The target is a pyrroline-5-carboxylate reductase catalytic N-terminal domain-containing protein from Actinomycetes.

Target sequence: MAGRIAVIGAGKVGRAVGSALREGGYRVVYGSRRVGEGRLAVGEAVGVGDVVVVATPPQVARELAREHGEAFAGKLVLDATNDVLGTPANASAAFAEFAPGTRYARVFNTVGTEVLVDPIFDGEAADMFYSCAEGDRREVEDIVNAVGLRPVYVGEQAYDIVDGVMRLWLTLAMRQGHGRNMAFRMVTR

Starting nanobody, numbered sequentially rather than by an antibody scheme: QVQLVESGGGPVEAGGSLRLSCAASGRIFSRNYIAWFRQAPGKEREFLSVLIWRTGSTSIADSVKGRFTMSRDPAKITVYLQMNGLKPEDTAVYYCAAAPIYSLRQAERPDSYADWGQGTQVTVSS

Modelled complex:
Amino acid sequence: MAGRIAVIGAGKVGRAVGSALREGGYRVVYGSRRVGEGRLAVGEAVGVGDVVVVATPPQVARELAREHGEAFAGKLVLDATNDVLGTPANASAAFAEFAPGTRYARVFNTVGTEVLVDPIFDGEAADMFYSCAEGDRREVEDIVNAVGLRPVYVGEQAYDIVDGVMRLWLTLAMRQGHGRNMAFRMVTR
Amino acid sequence: QVQLVESGGGPVEAGGSLRLSCAASGRIFSRNYIAWFRQAPGKEREFLSVLIWRTGSTSIADSVKGRFTMSRDPAKITVYLQMNGLKPEDTAVYYCAAAPIYSLRQAERPDSYADWGQGTQVTVSS
């Protein structure tokens, strides 16, 4: 049976990740502070999901960790927050402080939403860089595989390194003018 | 951890058509590529086609392009191989396979696949 994933945040990133996961075969529910139109309250959405994707701004993710910390306990949380100007750009500290039972992963922030929609470049899957505890790798990689991206493990608690890849992407896509239909592929020999 | 079951094989006359099915169960969602291969007696497994599960996008081997097509039914968690204009040379056991794959080059290699069906025999008479 398909696993259930709660996507918190119904902005561009949340919708892109949620749609990709549905197309990949997961059952997806959406959680939002604005209930209605197929969205559950945040606590309810977190409660029904085995995996929770957080696709809000990091400040909002910090507030949700504080408000719903117990609901996150035991869940695999995929932090896809997209604060390009923040330092740190992720919500790991908030989850460590307010939701300490959470299995935290930093993932889905190193490609643009266009690449989440279409992850294949000339027959090659774009890379998705991620960080989590080693014991959670298989679960995170299964989810990345379902989206159609190639998972590239960065290590435990290497969230700043993953965010460095995000910042490089933004620099090349926006400042250097390569456009949003750009992604990285680690090559090895 | 993924089970794949092929069906739809059998005898067919040259010029005829068959549609093979591959029904999937288990943790199929971690398997983003589903492929068809075939193996004639005494030969190595030959790549025929691959489908990317998430998008339904397909790639067909040049040797059968124009005659074979691949499709899916997401509701039944099933992929299909439509085979038209069958020739005696198409006689083989046809296999469905699944894996996490990250390039079309990898998709063409049998050793890239983690899960395999039992196969279904197609026999094309002249």

All the structures and binding effects described here are computed predictions, and none has been measured.

In the first variant, Y102E renders the binder far less sticky toward the target, by prediction. The parent's Y102, in CDR3, lies against target A125, N145, L149, R150 and P151, with a hydrogen bond to N145 and a backbone-to-backbone one to A125. With glutamate, the complex cannot be modelled reliably. A carboxylate probably cannot replace the ring's broad packing surface, even with target R150 nearby.

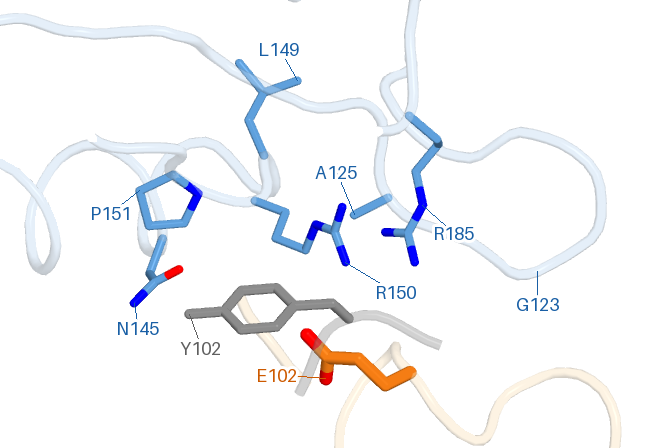
Y102E near target A125, N145, R150 and P151, with the old side chain gray, the new one orange and target residues blue. Dashes in these pictures mark polar contacts in a single prediction; some don't hold up in repeat predictions, and the text doesn't count them.

Consider Y102L, which is predicted to worsen binding, though less severely than glutamate. Leucine keeps the position nonpolar but gives up tyrosine's reach, flat face and hydroxyl, and the binding mode is again uncertain. Hydrophobicity alone seems insufficient for the patch around target N145 and P151.

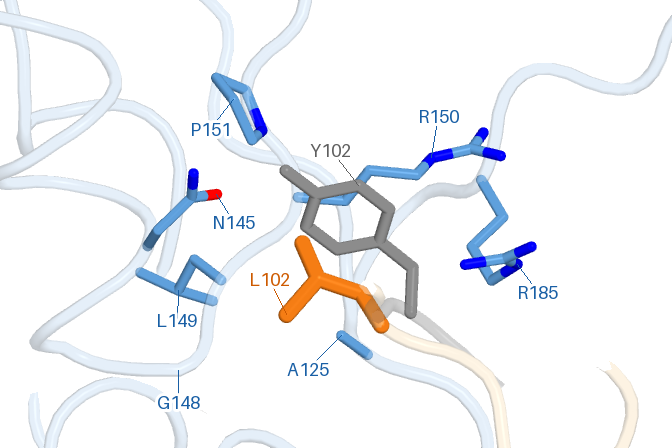
Y102L beside target A125, N145, L149, R150 and P151.

R54N/Y102K renders the binder far less potent in the prediction. The parent's R54, in CDR2, packs against target A20, E23, G24 and V147, forms a salt bridge with E23, and hydrogen-bonds to the backbone of L116, V117 and V147. Asparagine is probably too short to span that network, while lysine removes the ring at binder 102. No dependable complex emerges, and either edit could be responsible.

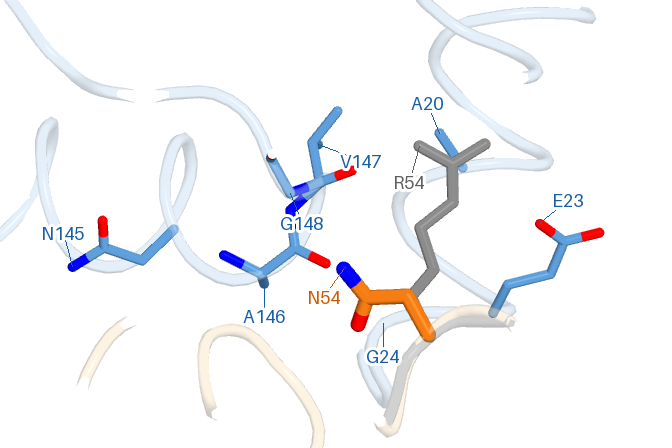
R54N near target A20, E23, G24 and V147, with the variant laid onto the parent's pose.

Further along CDR3 comes L104S, probably a worse binder. The parent's L104 rests on target G123, and their backbones share a hydrogen bond. Serine could make the same bond in principle, yet the variant has no well-defined placement. I suspect the leucine side chain helps by covering the surface that a glycine leaves open.

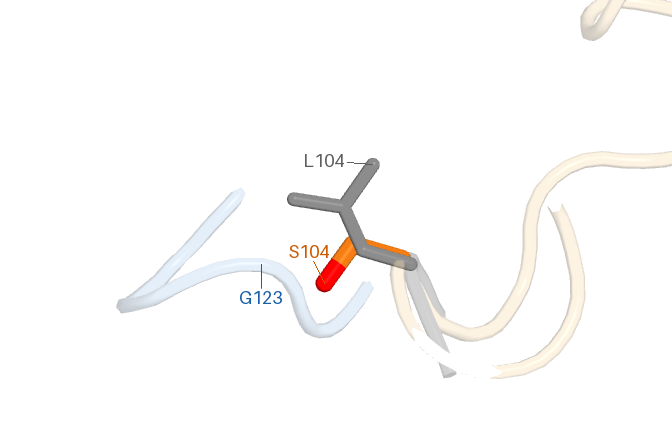
L104S next to target G123.

The next variant is S30A/Y102K/L104N, and its predicted binding worsens greatly. Alanine removes the hydroxyl from binder S30, a CDR1 residue that sits against target D142. The other edits take away the ring on target P151 and the leucine over target G123, and the docking becomes unreliable. Both CDR3 positions have already proved sensitive, so this says little about S30.

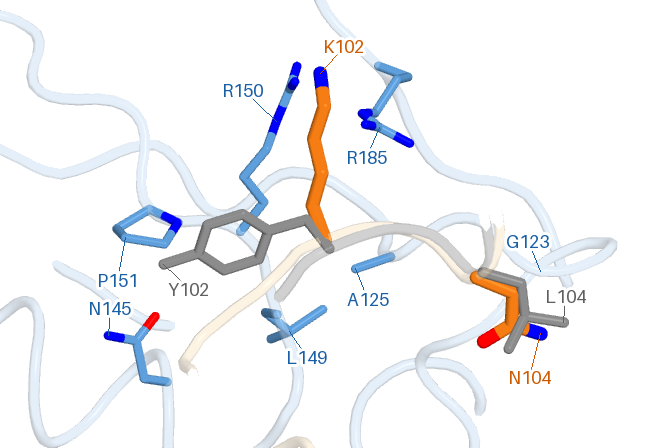
Y102K and L104N near target G123, A125, N145 and P151, with the variant laid onto the parent's pose.

If F29A/R54M/L104V is engineered into the binder, the target is expected to find it a much looser partner. Alanine drops the ring that binder F29 lays on target A2 and G25. Methionine has much of the length of binder R54 but neither its charge nor its hydrogen-bond donors, and valine shortens the side chain over target G123. With no trustworthy model of the complex, these effects cannot be separated.

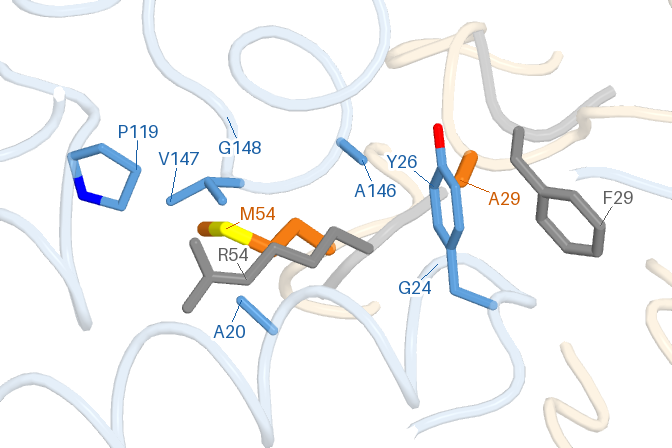
R54M and F29A with target A20, G24, Y26, P119 and V147.

P100T, in CDR3, leaves the binder about as sticky as the parent in the prediction. Proline and threonine both just graze target N145. Elsewhere, binder F29 gains packing on target Y26 while binder S30 loses its contact with target D142, which may amount to an even trade. The edit is not kept, and the starting design remains the parent.

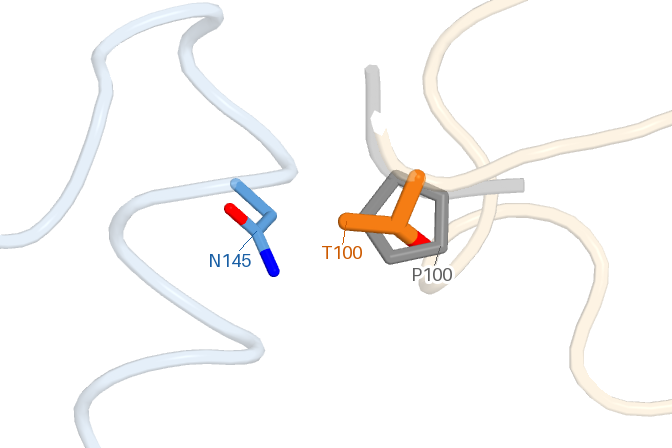
P100T beside target N145.

Consider F29D/N32I, both in CDR1, which is predicted to weaken binding sharply. Aspartate puts a charge where the parent's ring meets target A2 and G25, and isoleucine replaces a polar side chain that only brushes target N145. The binder's position on the target becomes uncertain. Either change in polarity could be costly, at the interface or within the loop.

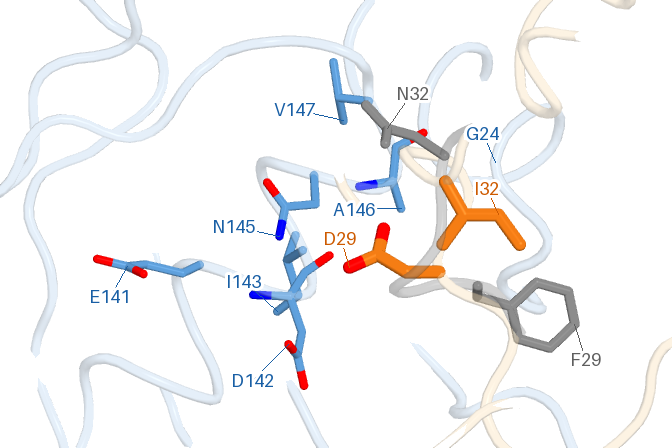
F29D and N32I near target G24, D142, N145 and A146, with the variant laid onto the parent's pose.

N32L/I52V renders the binder much less potent, as modelled, and yields no reliable complex. In the parent, N32 makes only glancing contact with target N145, as does I52, in CDR2, with target I120. Such light contacts do not explain so large a loss. One possibility is that these residues help shape the binder's own loops.

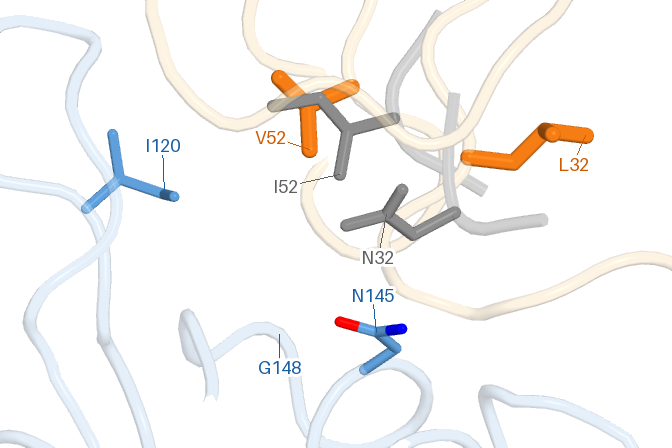
N32L and I52V with target I120, N145 and G148.

In CDR1 comes I28T, probably a better binder. Isoleucine has no persistent contact with the target, whereas the smaller, more polar threonine packs on target A2. Binder Y33 and W53 gain hydrogen bonds to the backbones of target G123 and E23, respectively, and binder R54 now packs on target P119. Binder F29 leaves target A2 and G25, and binder R27 is no longer close to the like charge of target R138. The benefit seems to come from a reseating of the whole interface. This variant becomes the parent.

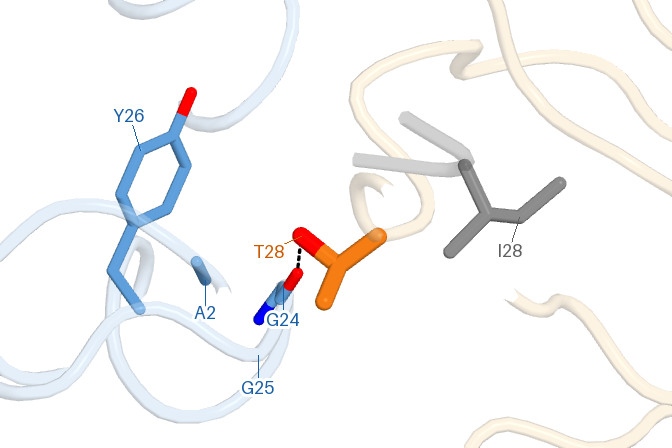
I28T beside target A2, G24, G25 and Y26.

For R105Y, in CDR3, the computed consequence is that binding worsens greatly. The parent's R105 lies at the fringe of target E124, and with tyrosine there is no convincing docked structure. That marginal contact hardly accounts for the loss, although arginine may supply a longer-range attraction to this acidic loop or support CDR3 itself.

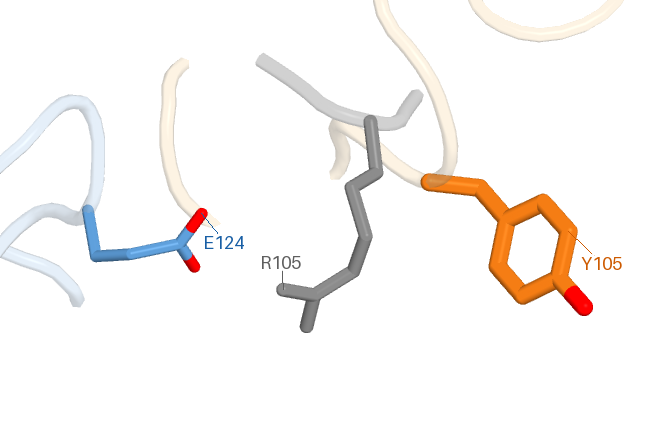
R105Y near target E124, with the variant laid onto the parent's pose.

If S30N/P100T/A107S is engineered into the binder, the target is predicted to find it a tighter partner. Where serine rested against target D142, asparagine hydrogen-bonds to it, a natural pairing of amide and carboxylate. Binder T100 packs on target N145, which proline only skimmed, and binder 107 stays clear of the target as either residue. P100T was neutral alone in the starting design, so the gain cannot be pinned on one edit. All three pass into the new parent.

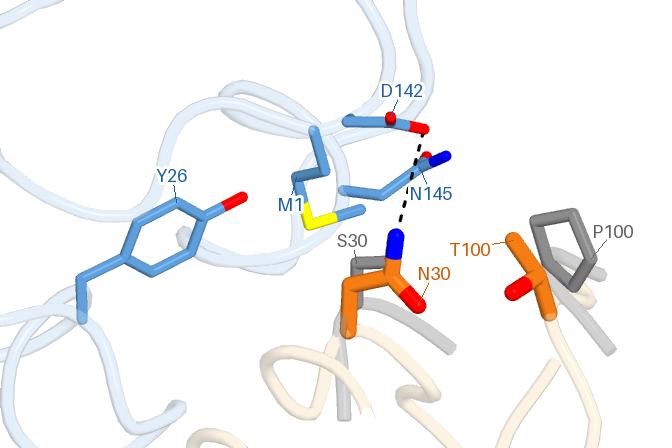
S30N and P100T with target M1, Y26, D142 and N145.

T28W/F29N/N32Y renders the binder far less sticky in the prediction. In the current parent, T28 packs on target Y26, F29 makes a backbone-to-backbone hydrogen bond with target G24, and N32 brushes target N145. The variant adds two bulky rings to CDR1 and removes another, and it cannot be placed with any assurance. Crowding or a reshaped loop would be plausible causes.

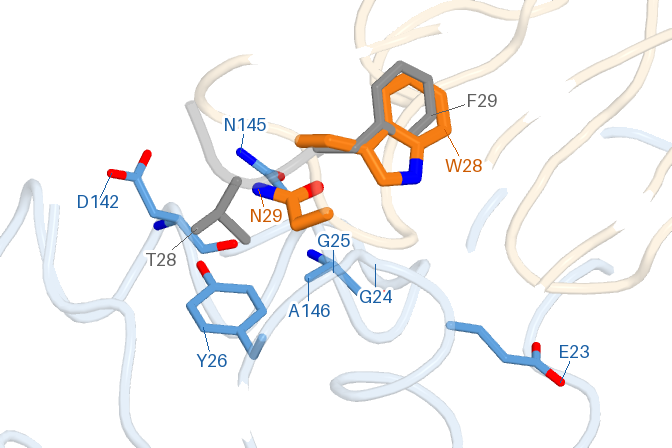
T28W and F29N near target G24, G25, Y26 and D142, with the variant laid onto the parent's pose.

Consider T28P/N30S, which is predicted to improve binding. Proline packs on target Y26 as threonine did, and the restored serine rests against target D142 without asparagine's hydrogen bond. That bond is evidently dispensable here, and the contacts alone do not explain the gain. Proline restricts the backbone and may hold CDR1 in a suitable shape, though the two edits are not separated. This variant becomes the parent.

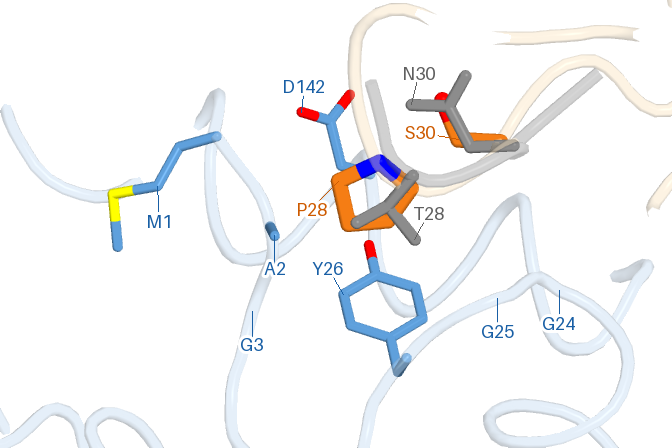
T28P and N30S with target A2, G24, G25, Y26 and D142.

R27K/W53Y, despite its conservative chemistry, renders the binder less potent in the prediction. The parent's R27 forms a salt bridge with target D142, whereas lysine finds no lasting partner. Binder W53, in CDR2, packs on target E23 and hydrogen-bonds to its backbone, while tyrosine scarcely reaches it. Framework residue P74 also loses its packing on target E23. The exact geometry of the guanidinium, the indole or both seems to matter.

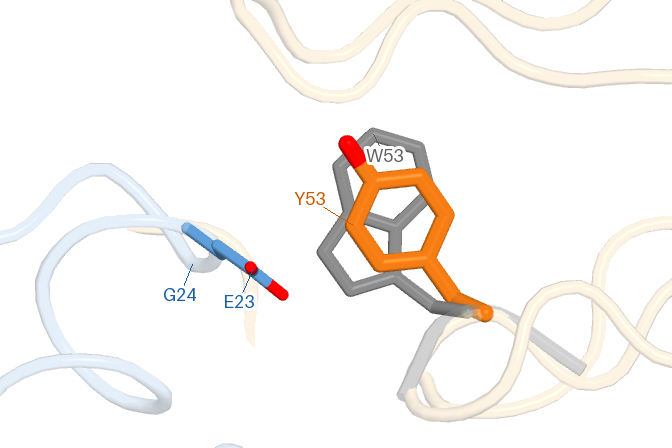
W53Y beside target E23 and G24.

Next is N32D/T100S, probably a far worse binder. Both positions face target N145, which the parent's N32 grazes and its T100 packs against. Aspartate keeps asparagine's shape but brings a negative charge toward a helix that carries target D142, and serine lacks threonine's methyl group. The modelled complex is unreliable, so repulsion and lost packing both remain conjectures.

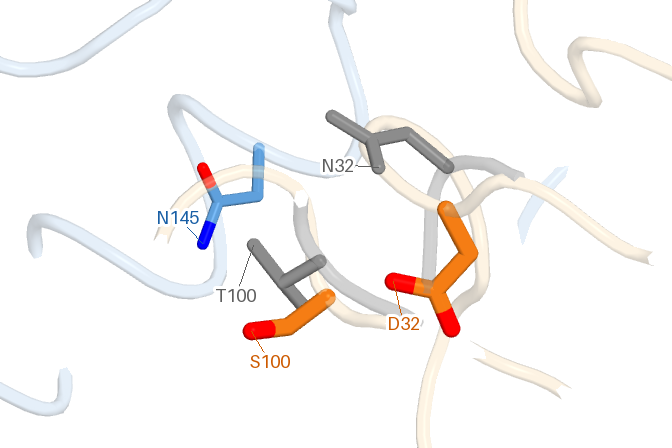
T100S and N32D near target N145, with the variant laid onto the parent's pose.

With P28V, the consequence is that predicted binding worsens greatly. Proline packs on target Y26, but valine makes only a faint contact with target G24. Binder F29 moves onto target Y26 and loses its backbone hydrogen bond to target G24, binder P74 leaves target E23, and binder R27 again approaches target R138. That same like-charge pairing accompanied isoleucine at 28. Branched hydrocarbon side chains here may seat CDR1 less favorably than threonine or proline does.

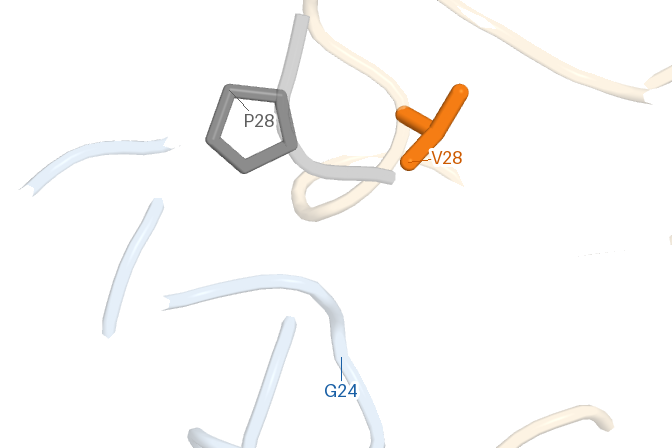
P28V near target G24, with the parent laid onto the variant's pose.

If R27P/N32D/Y102R is engineered into the binder, the target is expected to find it a far looser partner. Proline cannot make the parent's salt bridge to target D142, and aspartate again places a charge near target N145. Arginine replaces the ring on target A125, N145, R150 and P151, and may be repelled by R150. No credible binding mode is found, and any of the edits could contribute.

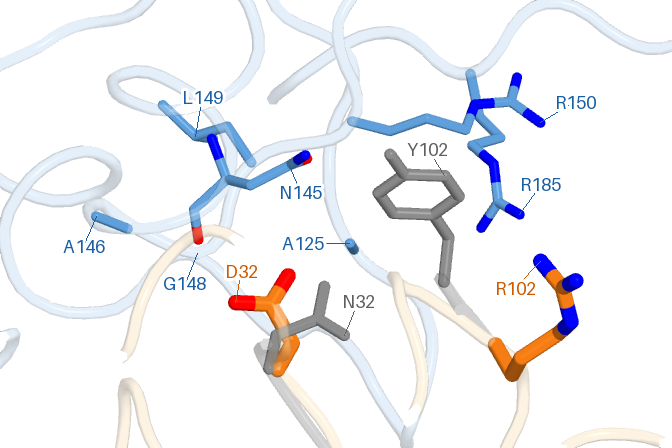
Y102R and N32D near target A125, N145, L149 and R150, with the variant laid onto the parent's pose.

The best design overall is the T28P/N30S variant, which differs from the start by I28P/P100T/A107S. It is predicted to bind far better than the starting nanobody, although its modelled interface is only moderately confident.

Final sequence: QVQLVESGGGPVEAGGSLRLSCAASGRPFSRNYIAWFRQAPGKEREFLSVLIWRTGSTSIADSVKGRFTMSRDPAKITVYLQMNGLKPEDTAVYYCAAATIYSLRQSERPDSYADWGQGTQVTVSS

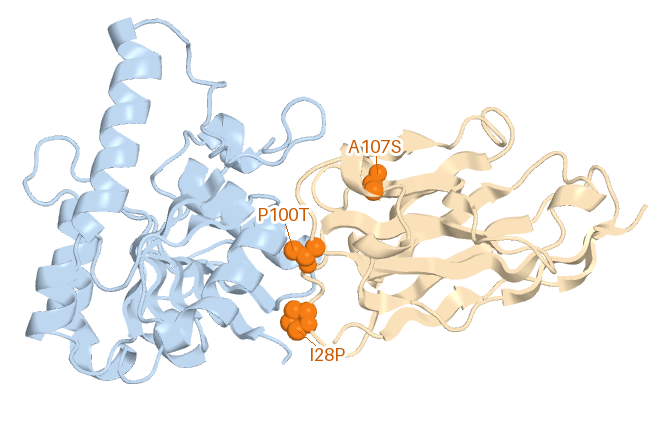
The whole final complex, with the target pale blue, the binder pale orange and the side chains that differ from the start as orange spheres.

For this target, the predictions favor a CDR3 with tyrosine at 102, spread over target A125, N145, R150 and P151, and leucine at 104, covering target G123. Both also pair their backbones with the target's. Single edits argue against glutamate or leucine at 102, serine at 104 and tyrosine in place of R105. Threonine at 100 packs on target N145, but neither it nor S107 shows a benefit of its own.

In CDR1, they favor proline at 28 against target Y26, with threonine also preferred to isoleucine, and valine to be avoided. This accompanies a loop in which F29 hydrogen-bonds to the backbone of target G24, and R27 pairs with target D142 while staying away from target R138. A small polar residue, serine or asparagine, suits position 30. N32 is safest left alone, since every variant changing it fares far worse, although always alongside other edits.

In CDR2, the models favor tryptophan at 53 on target E23 and arginine at 54, which packs among target A20, V117, P119, V147 and G148 and hydrogen-bonds to the backbone of L116, V117 and V147. Both were changed only in combinations, so that advice rests partly on their contacts. In the final model, target E23 takes its salt bridge from framework R72, and binder I52 and T55 pack on target I120. Overall, the predictions favor keeping these aromatic and arginine anchors, avoiding new acidic side chains on the binding face, and adjusting how CDR1 sits against the target.